Minibinder design against a Fis family transcriptional regulator

The target was a Fis family transcriptional regulator from the Burkholderia cepacia complex.

Target sequence: MDPIRARALSLEHHLALVALRTGQPSVDIIARLFNAIGAARFLHEAAHGQETPEQSRFEQAWRVLLECSNRMREGRPAAMNEADLVDLQKLVLLHDEQMATTPVHQLLAARHRLGHWLDQVAQFDWPSDDPATPIERCR

Starting binder: QKKFFSSKEEEQFESVEEFIIALFGVLFEAVKRLAPATNSEEEIKEAFKEIIDFFKQIVKKAKKQNRDFLKEDQ

In silico complex, binder last:
């Protein structure tokens, strides 16, 4: 990737982490980090496969972002514990290394895969008439 | 749940299913906070709808940001 663009993206990602650390996320901030983690996940999977120990870290990072976004929606302090923030930062730093060392066509392929994945999530048919069913599936 | 889909469809749904399970976990914790304070089924349904609609906003923003990223690299 172009080094100037890679540094600009890295800055955006680290500023988004600062927003989380100071309890000031926004929809834009959450979405930006969600995309960074997703790109990092799909690049990792392209290099190492889907059945690695690191897979759970990407999934947990997305869970942390979802929890943060729900606290933001409720108007509650979006403060996360320090361990979760450190874990997010490690993945953002991993992605910084990926952007510096990965051929651009592979970065674009990961982003295309992320786009397809996001389309599938957006098209998921949420059960709106039975709020108890989602709760039972989580138990 | 999704175990009876074809292997190709199972792969497509595995990472999406994991995200959905995480989202249901957030919904479950939200309901636990509401249970001591309300008995209204209508309030619980509205809370679920609001949480789902908000996460849809996150997804919509992520889709737009990802499209913009891809346009700049073309």
């Amino acid at each position: 990737m172009d080094p100037i663009r890679a540094r600009a993206l890295s800055l955006e990602h680290h500023l988004a982490l600062v927003a989380l650390r100071t309890g000031q996320p926004s929809v834009d901030i959450i979405a930006r980090l969600f995309n960074a983690i997703g790109a990092a996940r799909f690049l990792h999977e392209a290099a190492h496969g889907q059945e690695t120990p690191e897979q759970s870290r990407f999934e947990q990072a997305w869970r942390v972002l979802l929890e943060c976004s729900n606290r933001m929606r409720e108007g509650r302090p979006a403060a996360m514990n320090e361990a979760d923030l450190v874990d997010l930062q490690k993945l953002v730093l991993l992605h910084d290394e990926q952007m510096a060392t990965t051929p651009v066509h592979q970065l674009l392929a990961a982003r295309h895969r992320l786009g397809h994945w996001l389309d599938q999530v957006a098209q998921f048919d949420w059960p709106s008439d039975d709020p108890a069913t989602p709760i039972e599936r989580c138990r | 749940q999704k175990k009876f889909f074809s292997s190709k469809e199972e792969e497509q749904f595995e990472s999406v299913e994991e995200f959905i399970i995480a989202l249901f976990g957030v919904l479950f914790e939200a309901v636990k906070r509401l249970a001591p304070a309300t008995n209204s089924e209508e309030e619980i349904k509205e809370a679920f709808k609001e949480i789902i609609d908000f996460f849809k906003q996150i997804v919509k923003k992520a889709k737009k940001q990802n499209r913009d990223f891809l346009k700049e690299d073309q």

All structures and binding outcomes here were computed, and none was measured experimentally.

Round 1 mutated the binder's arginine 33 to serine, phenylalanine 69 to leucine and leucine 70 to methionine. According to the prediction, it held the target no better or worse, so the starting sequence remained the working design. Ser33 lost a salt bridge to target Glu74, Leu69 kept only target Arg111 of its former partners, and Met70 packed as leucine had. The lost contacts appeared dispensable.

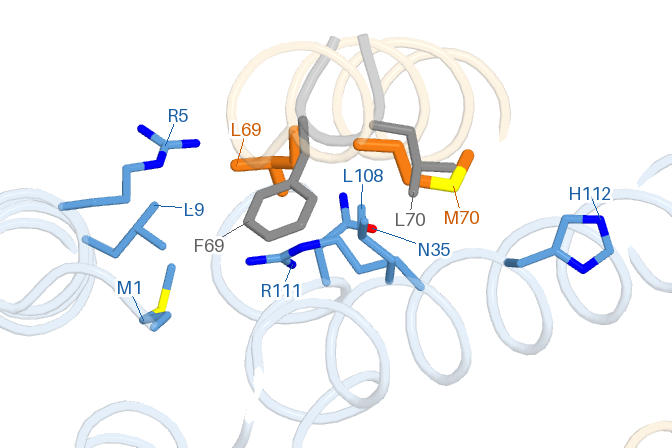
Phenylalanine 69 to leucine and leucine 70 to methionine (old side chains gray, new orange), with target Arg5, Leu9, Arg111 and His112 (blue). In every panel, a dashed line is a polar contact in that particular model; the discussion ignores those that don't recur across predictions.

Round 2 changed glutamate 18 to arginine, phenylalanine 19 to leucine and phenylalanine 54 to alanine. Afterward, the modelled binder held on about as tightly as the working design, which was retained. Arg18 paired with target Glu59 but faced target Arg41, trading one charge conflict for another. Leu19 preserved most hydrophobic packing, while Ala54 only grazed target Ser69 and Arg73.

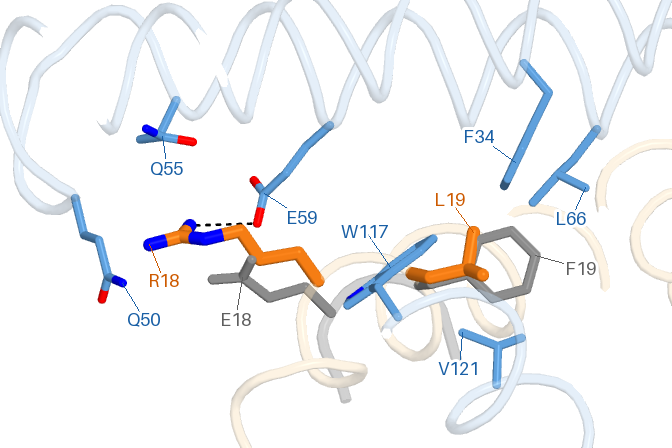
Phenylalanine 19 to leucine and glutamate 18 to arginine, with target Phe34, Glu59 and Trp117.

In round 3, phenylalanine 28 to serine, phenylalanine 54 to serine and aspartate 73 to asparagine did not alter predicted binding and were set aside. Ser28 left target Ile135, and Asn73 replaced a salt bridge to target Arg5 with a hydrogen bond. Ser54 hydrogen-bonded to target Ser69, perhaps offsetting the ring's lost packing.

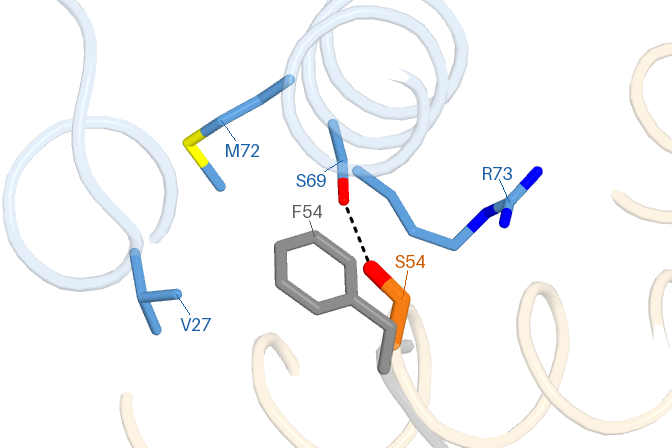
Phenylalanine 54 to serine, with target Val27, Ser69, Met72 and Arg73.

When round 4 introduced glycine 25 to alanine, valine 31 to leucine and aspartate 73 to glutamate, computed binding held steady, and none was kept. Ala25 and Leu31 hardly engaged the target. Glu73, still acidic, preserved the salt bridge to target Arg5.

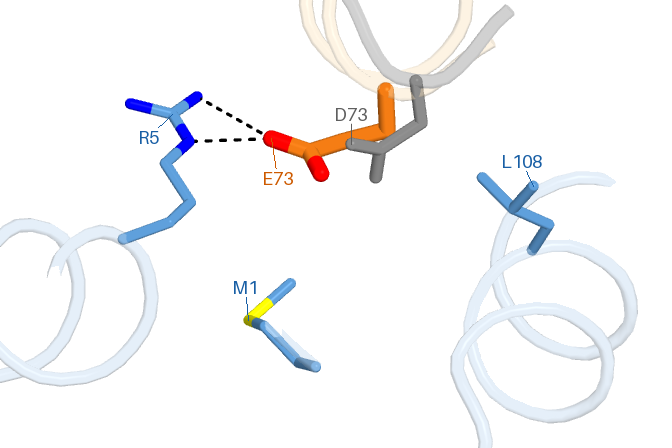
Aspartate 73 to glutamate, with target Met1, Arg5 and Leu108.

Round 5 tried valine 16 to alanine, arginine 33 to lysine and asparagine 66 to alanine. Predicted affinity was far lower than the working design's, and the variant was dropped. Ala16 no longer reached target Gln120 or Val121, and Ala66 lost the hydrogen bonds to target Arg111. Either seemed a likelier cause than Lys33 losing target Glu74, a loss tolerated in round 1.

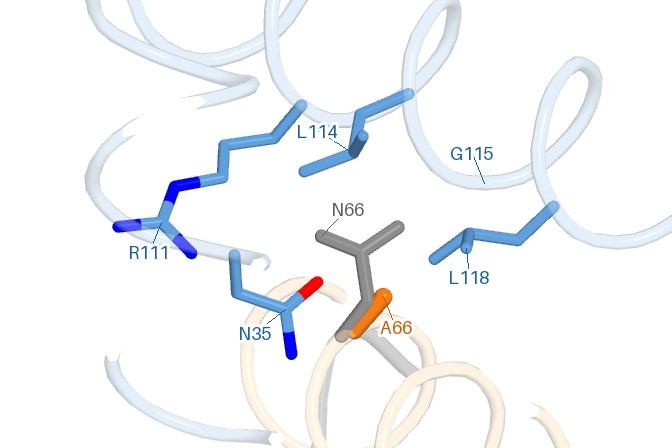
Asparagine 66 to alanine, with target Asn35, Arg111 and Leu114.

In round 6, grafting phenylalanine 24 to histidine, phenylalanine 28 to glycine and asparagine 66 to aspartate onto the working design loosened its predicted grip. His24 kept target Trp126, but it and Gly28 covered less of the target's C-terminal end. Asp66 formed a salt bridge with target Arg111 but lost the hydrogen bond to its backbone, plausibly because aspartate lacks the amide donor. The set was discarded.

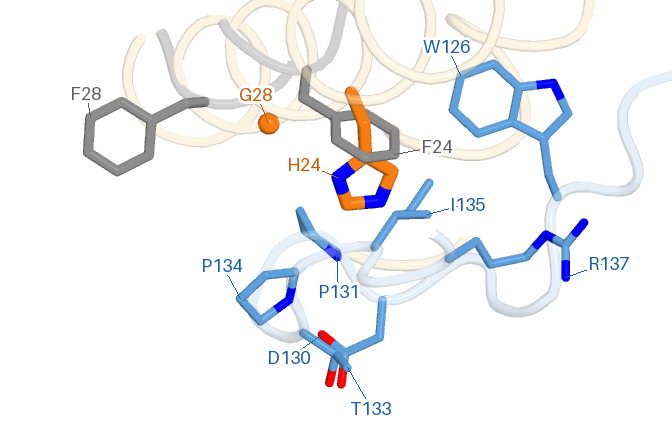
Phenylalanine 24 to histidine and phenylalanine 28 to glycine, with target Trp126, Pro134 and Ile135.

Round 7 changed isoleucine 20 to valine, valine 31 to phenylalanine and leucine 70 to glutamine. The binder was predicted to be worse at holding the target, so the working design stood. Val20 still met target Phe124 and Trp126, but Phe31 lost target Ile135. Polar Gln70 exchanged packing against target Leu108 and His112 for a hydrogen bond to the backbone of target Arg111, possibly a poor trade.

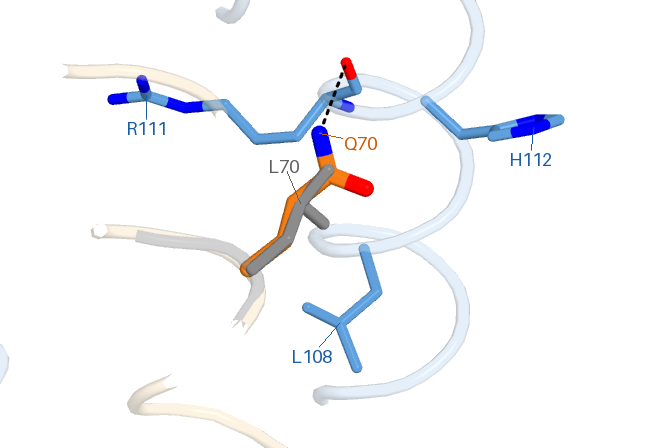
Leucine 70 to glutamine, with target Leu108, Arg111 and His112.

Round 8 mutated glutamine 12 to asparagine, alanine 47 to glutamate and alanine 62 to threonine. Afterward, the modelled binder held on more tightly, and it became the working design. Where glutamine had only brushed target Gln120, Asn12 hydrogen-bonded to it and to target Arg113, and lay against target Trp117. Glu47 added a salt bridge to target Arg73, while Thr62 kept alanine's contacts. The new polar pairings probably helped, though no mutation was tested alone.

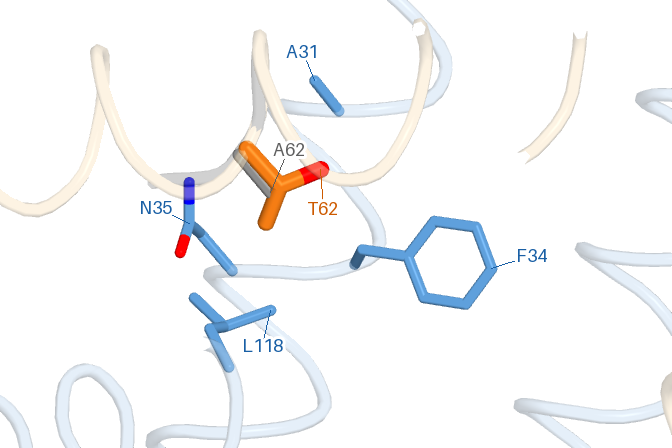
Alanine 62 to threonine, with target Ala31, Phe34, Asn35 and Leu118.

In round 9, phenylalanine 4 to tyrosine, isoleucine 51 to valine and isoleucine 52 to leucine reduced predicted binding and were dropped. Tyr4 lay outside the interface, the shorter Val51 scarcely reached target Arg73, and Leu52 still met target Trp126. Binder Glu11 also lost its contacts with target Arg113, suggesting that these conservative changes disturbed the fit elsewhere.

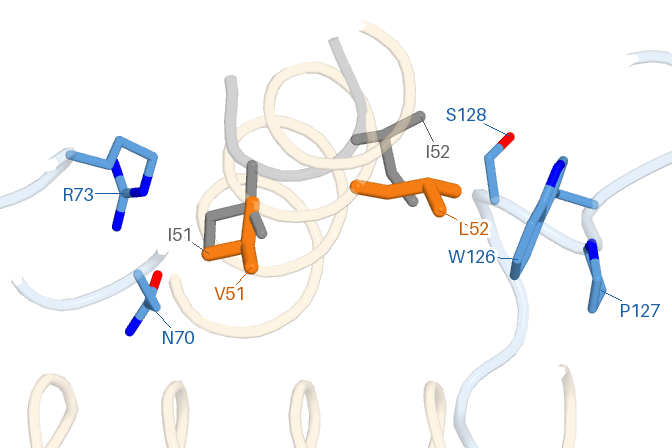
Isoleucine 52 to leucine and isoleucine 51 to valine, with target Asn70, Arg73 and Trp126.

When round 10 introduced alanine 22 to isoleucine, leucine 23 to alanine and aspartate 73 to asparagine, computed binding tightened, and all three entered the working design. Ile22 reached beyond target Arg63 to the target's Glu59 and Trp62. Ala23 gave up target Leu66 but kept target Trp126, against which binder Ile20 and Phe24 settled again. Shifting bulk between neighbours may have improved the fit enough to outweigh Asn73 losing the salt bridge to target Arg5.

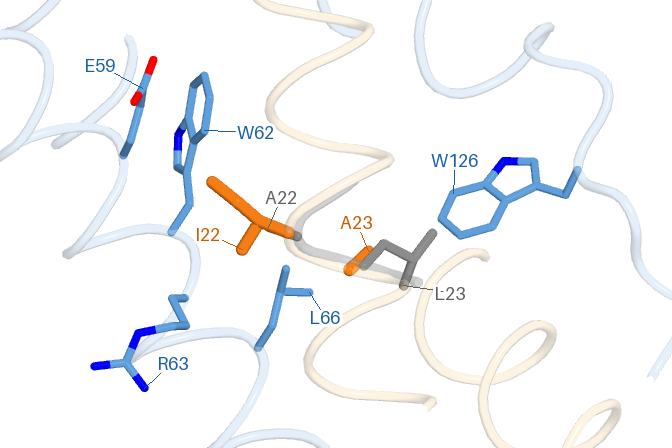
Alanine 22 to isoleucine and leucine 23 to alanine, with target Glu59, Trp62, Arg63 and Trp126.

Round 11 tried lysine 8 to asparagine, lysine 49 to arginine and phenylalanine 69 to tryptophan. Predicted affinity was about the same, so the working design stayed. Asn8 and Arg49 made little or no contact. The larger Trp69 added target Met1 and Leu108 without evident benefit.

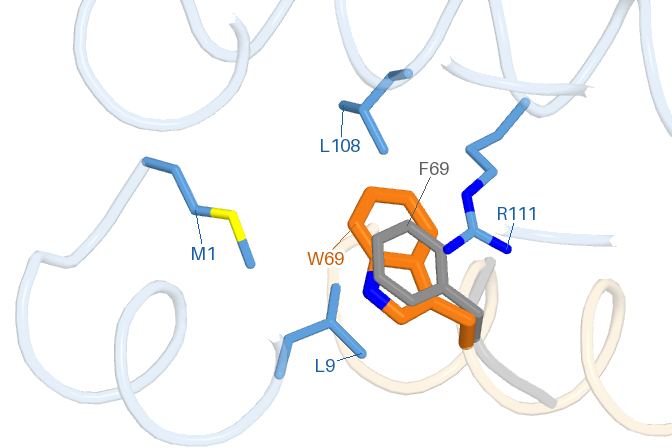
Phenylalanine 69 to tryptophan, with target Met1, Leu9, Leu108 and Arg111.

In round 12, grafting glutamine 1 to aspartate, serine 7 to lysine and aspartate 53 to alanine onto the working design left its modelled grip unchanged. None of these positions touched the target consistently before or after, and the mutations were not kept.

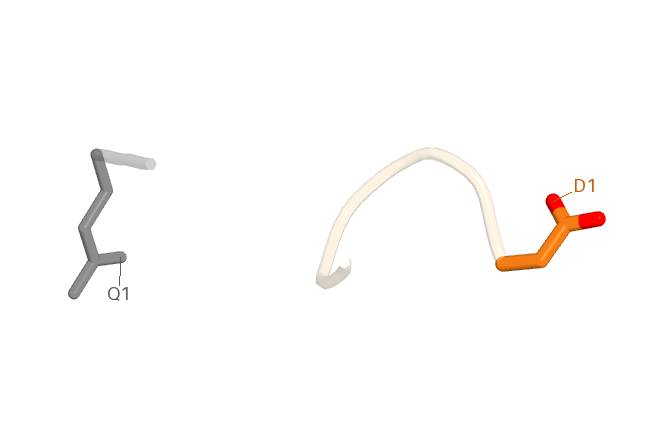
Glutamine 1 to aspartate, with the old binder overlaid on the new pose and no target residue near enough to draw.

Round 13 changed valine 16 to methionine, phenylalanine 54 to aspartate and lysine 63 to tyrosine. According to the prediction, the binder became far worse at holding the target, and the set was rejected. Met16 kept valine's partners, but Tyr63 lost the salt bridge to target Asp119. Asp54 paired with target Arg73 while leaving target Val27, Ser69 and Met72. Since alanine and serine had been tolerated there, any cost at 54 more likely came from charge than from lost bulk.

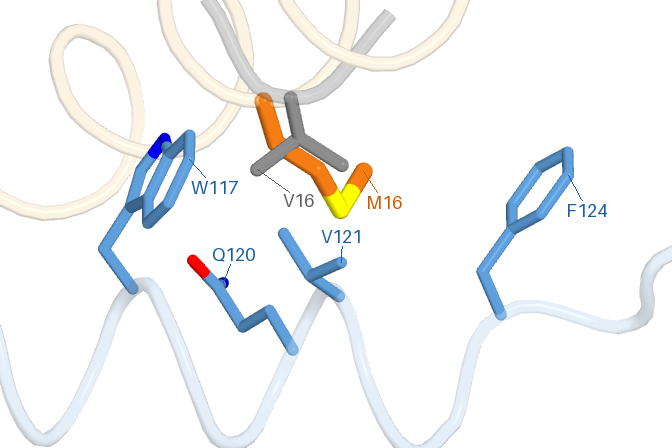
Valine 16 to methionine, with target Trp117, Gln120, Val121 and Phe124.

Round 14 mutated valine 26 to isoleucine, glutamate 50 to methionine and asparagine 66 to glycine. Afterward, the modelled binder held on far more loosely and was discarded. Ile26 added target Asn70, but Met50 lost the salt bridge to target Arg73. Gly66 lost the hydrogen bonds to target Arg111 and may also have destabilized the binder's second helix.

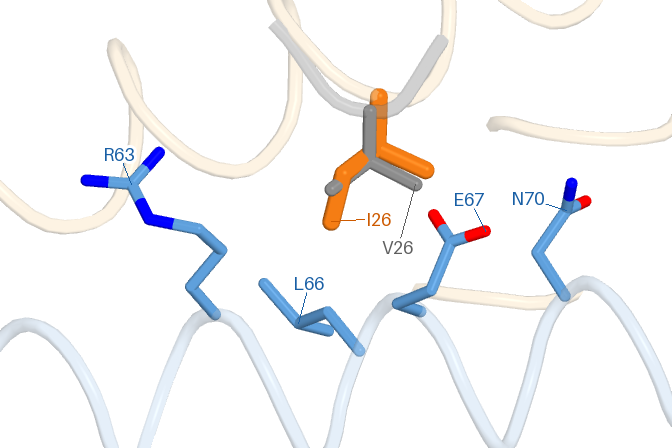
Valine 26 to isoleucine, with target Arg63, Leu66, Glu67 and Asn70.

In round 15, isoleucine 20 to valine, isoleucine 51 to lysine and isoleucine 52 to leucine sharply reduced predicted binding and were dropped. Val20 and Leu52 kept their partners, and Lys51 gained a salt bridge to target Glu74, so local contacts did not explain the result. Farther away, binder Asn12 lost packing against target Trp117 and its hydrogen bond to target Gln120.

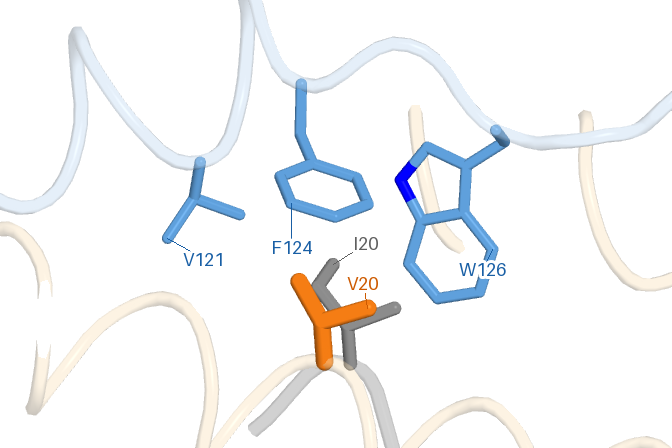
Isoleucine 20 to valine, with target Val121, Phe124 and Trp126.

When round 16 introduced phenylalanine 19 to isoleucine, lysine 63 to asparagine and leucine 70 to tryptophan, computed binding became much looser, and none was kept. Ile19 lost target Phe34, Leu66 and Val121, perhaps fitting this hydrophobic patch less well than leucine had. Asn63 reduced the salt bridge with target Asp119 to a hydrogen bond, and Trp70 lost target Arg111.

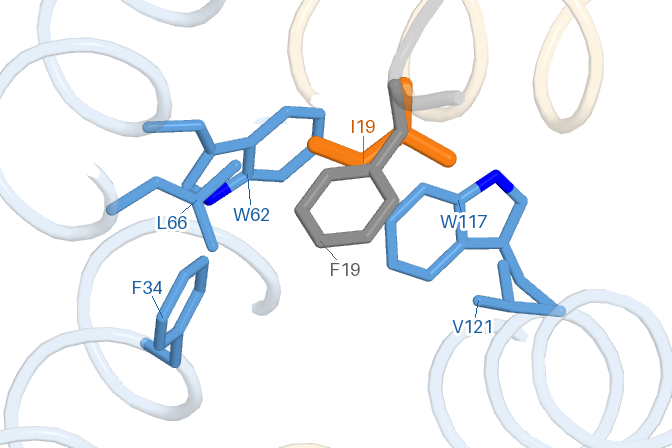
Phenylalanine 19 to isoleucine, with target Phe34, Trp62, Leu66, Trp117 and Val121.

The best design carried the mutations from rounds 8 and 10 and was predicted to bind far better than the starting binder, with a confidently modelled interface.

Final binder: QKKFFSSKEEENFESVEEFIIIAFGVLFEAVKRLAPATNSEEEIKEEFKEIIDFFKQIVKKTKKQNRDFLKENQ

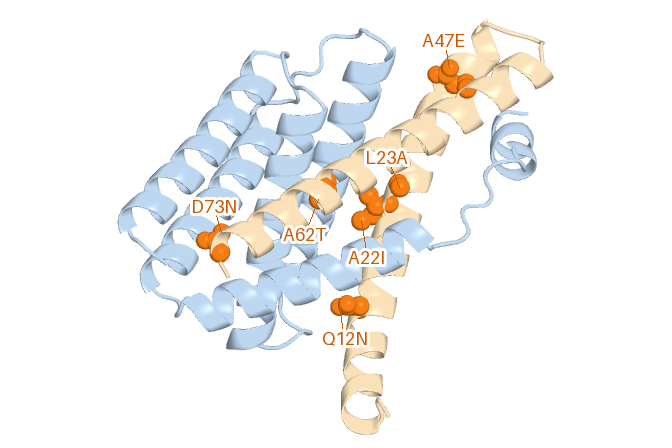
The final complex, with the target pale blue, the binder pale orange and side chains that differ from the start as orange spheres.

Overall, the predictions favored a hydrophobic face on the binder's first helix: Val16, Phe19, Ile20 and Ile22, with a small Ala23, against target Phe34, Trp62, Trp117, Val121, Phe124 and Trp126. Around it they favored matched polar groups: Asn12 for target Arg113 and Gln120, glutamates at 47 and 50 for target Arg73, Lys63 for target Asp119, and Asn66 and a nonpolar leucine or methionine at 70 for target Arg111. Binder positions 33, 69 and 73 were permissive. The predictions disfavored variants that replaced binder Asn66, Lys63 or Val16, altered the isoleucines at 20, 51 and 52, or put isoleucine at 19 or aspartate at 54. Because mutations always came in groups, each preference remained an inference.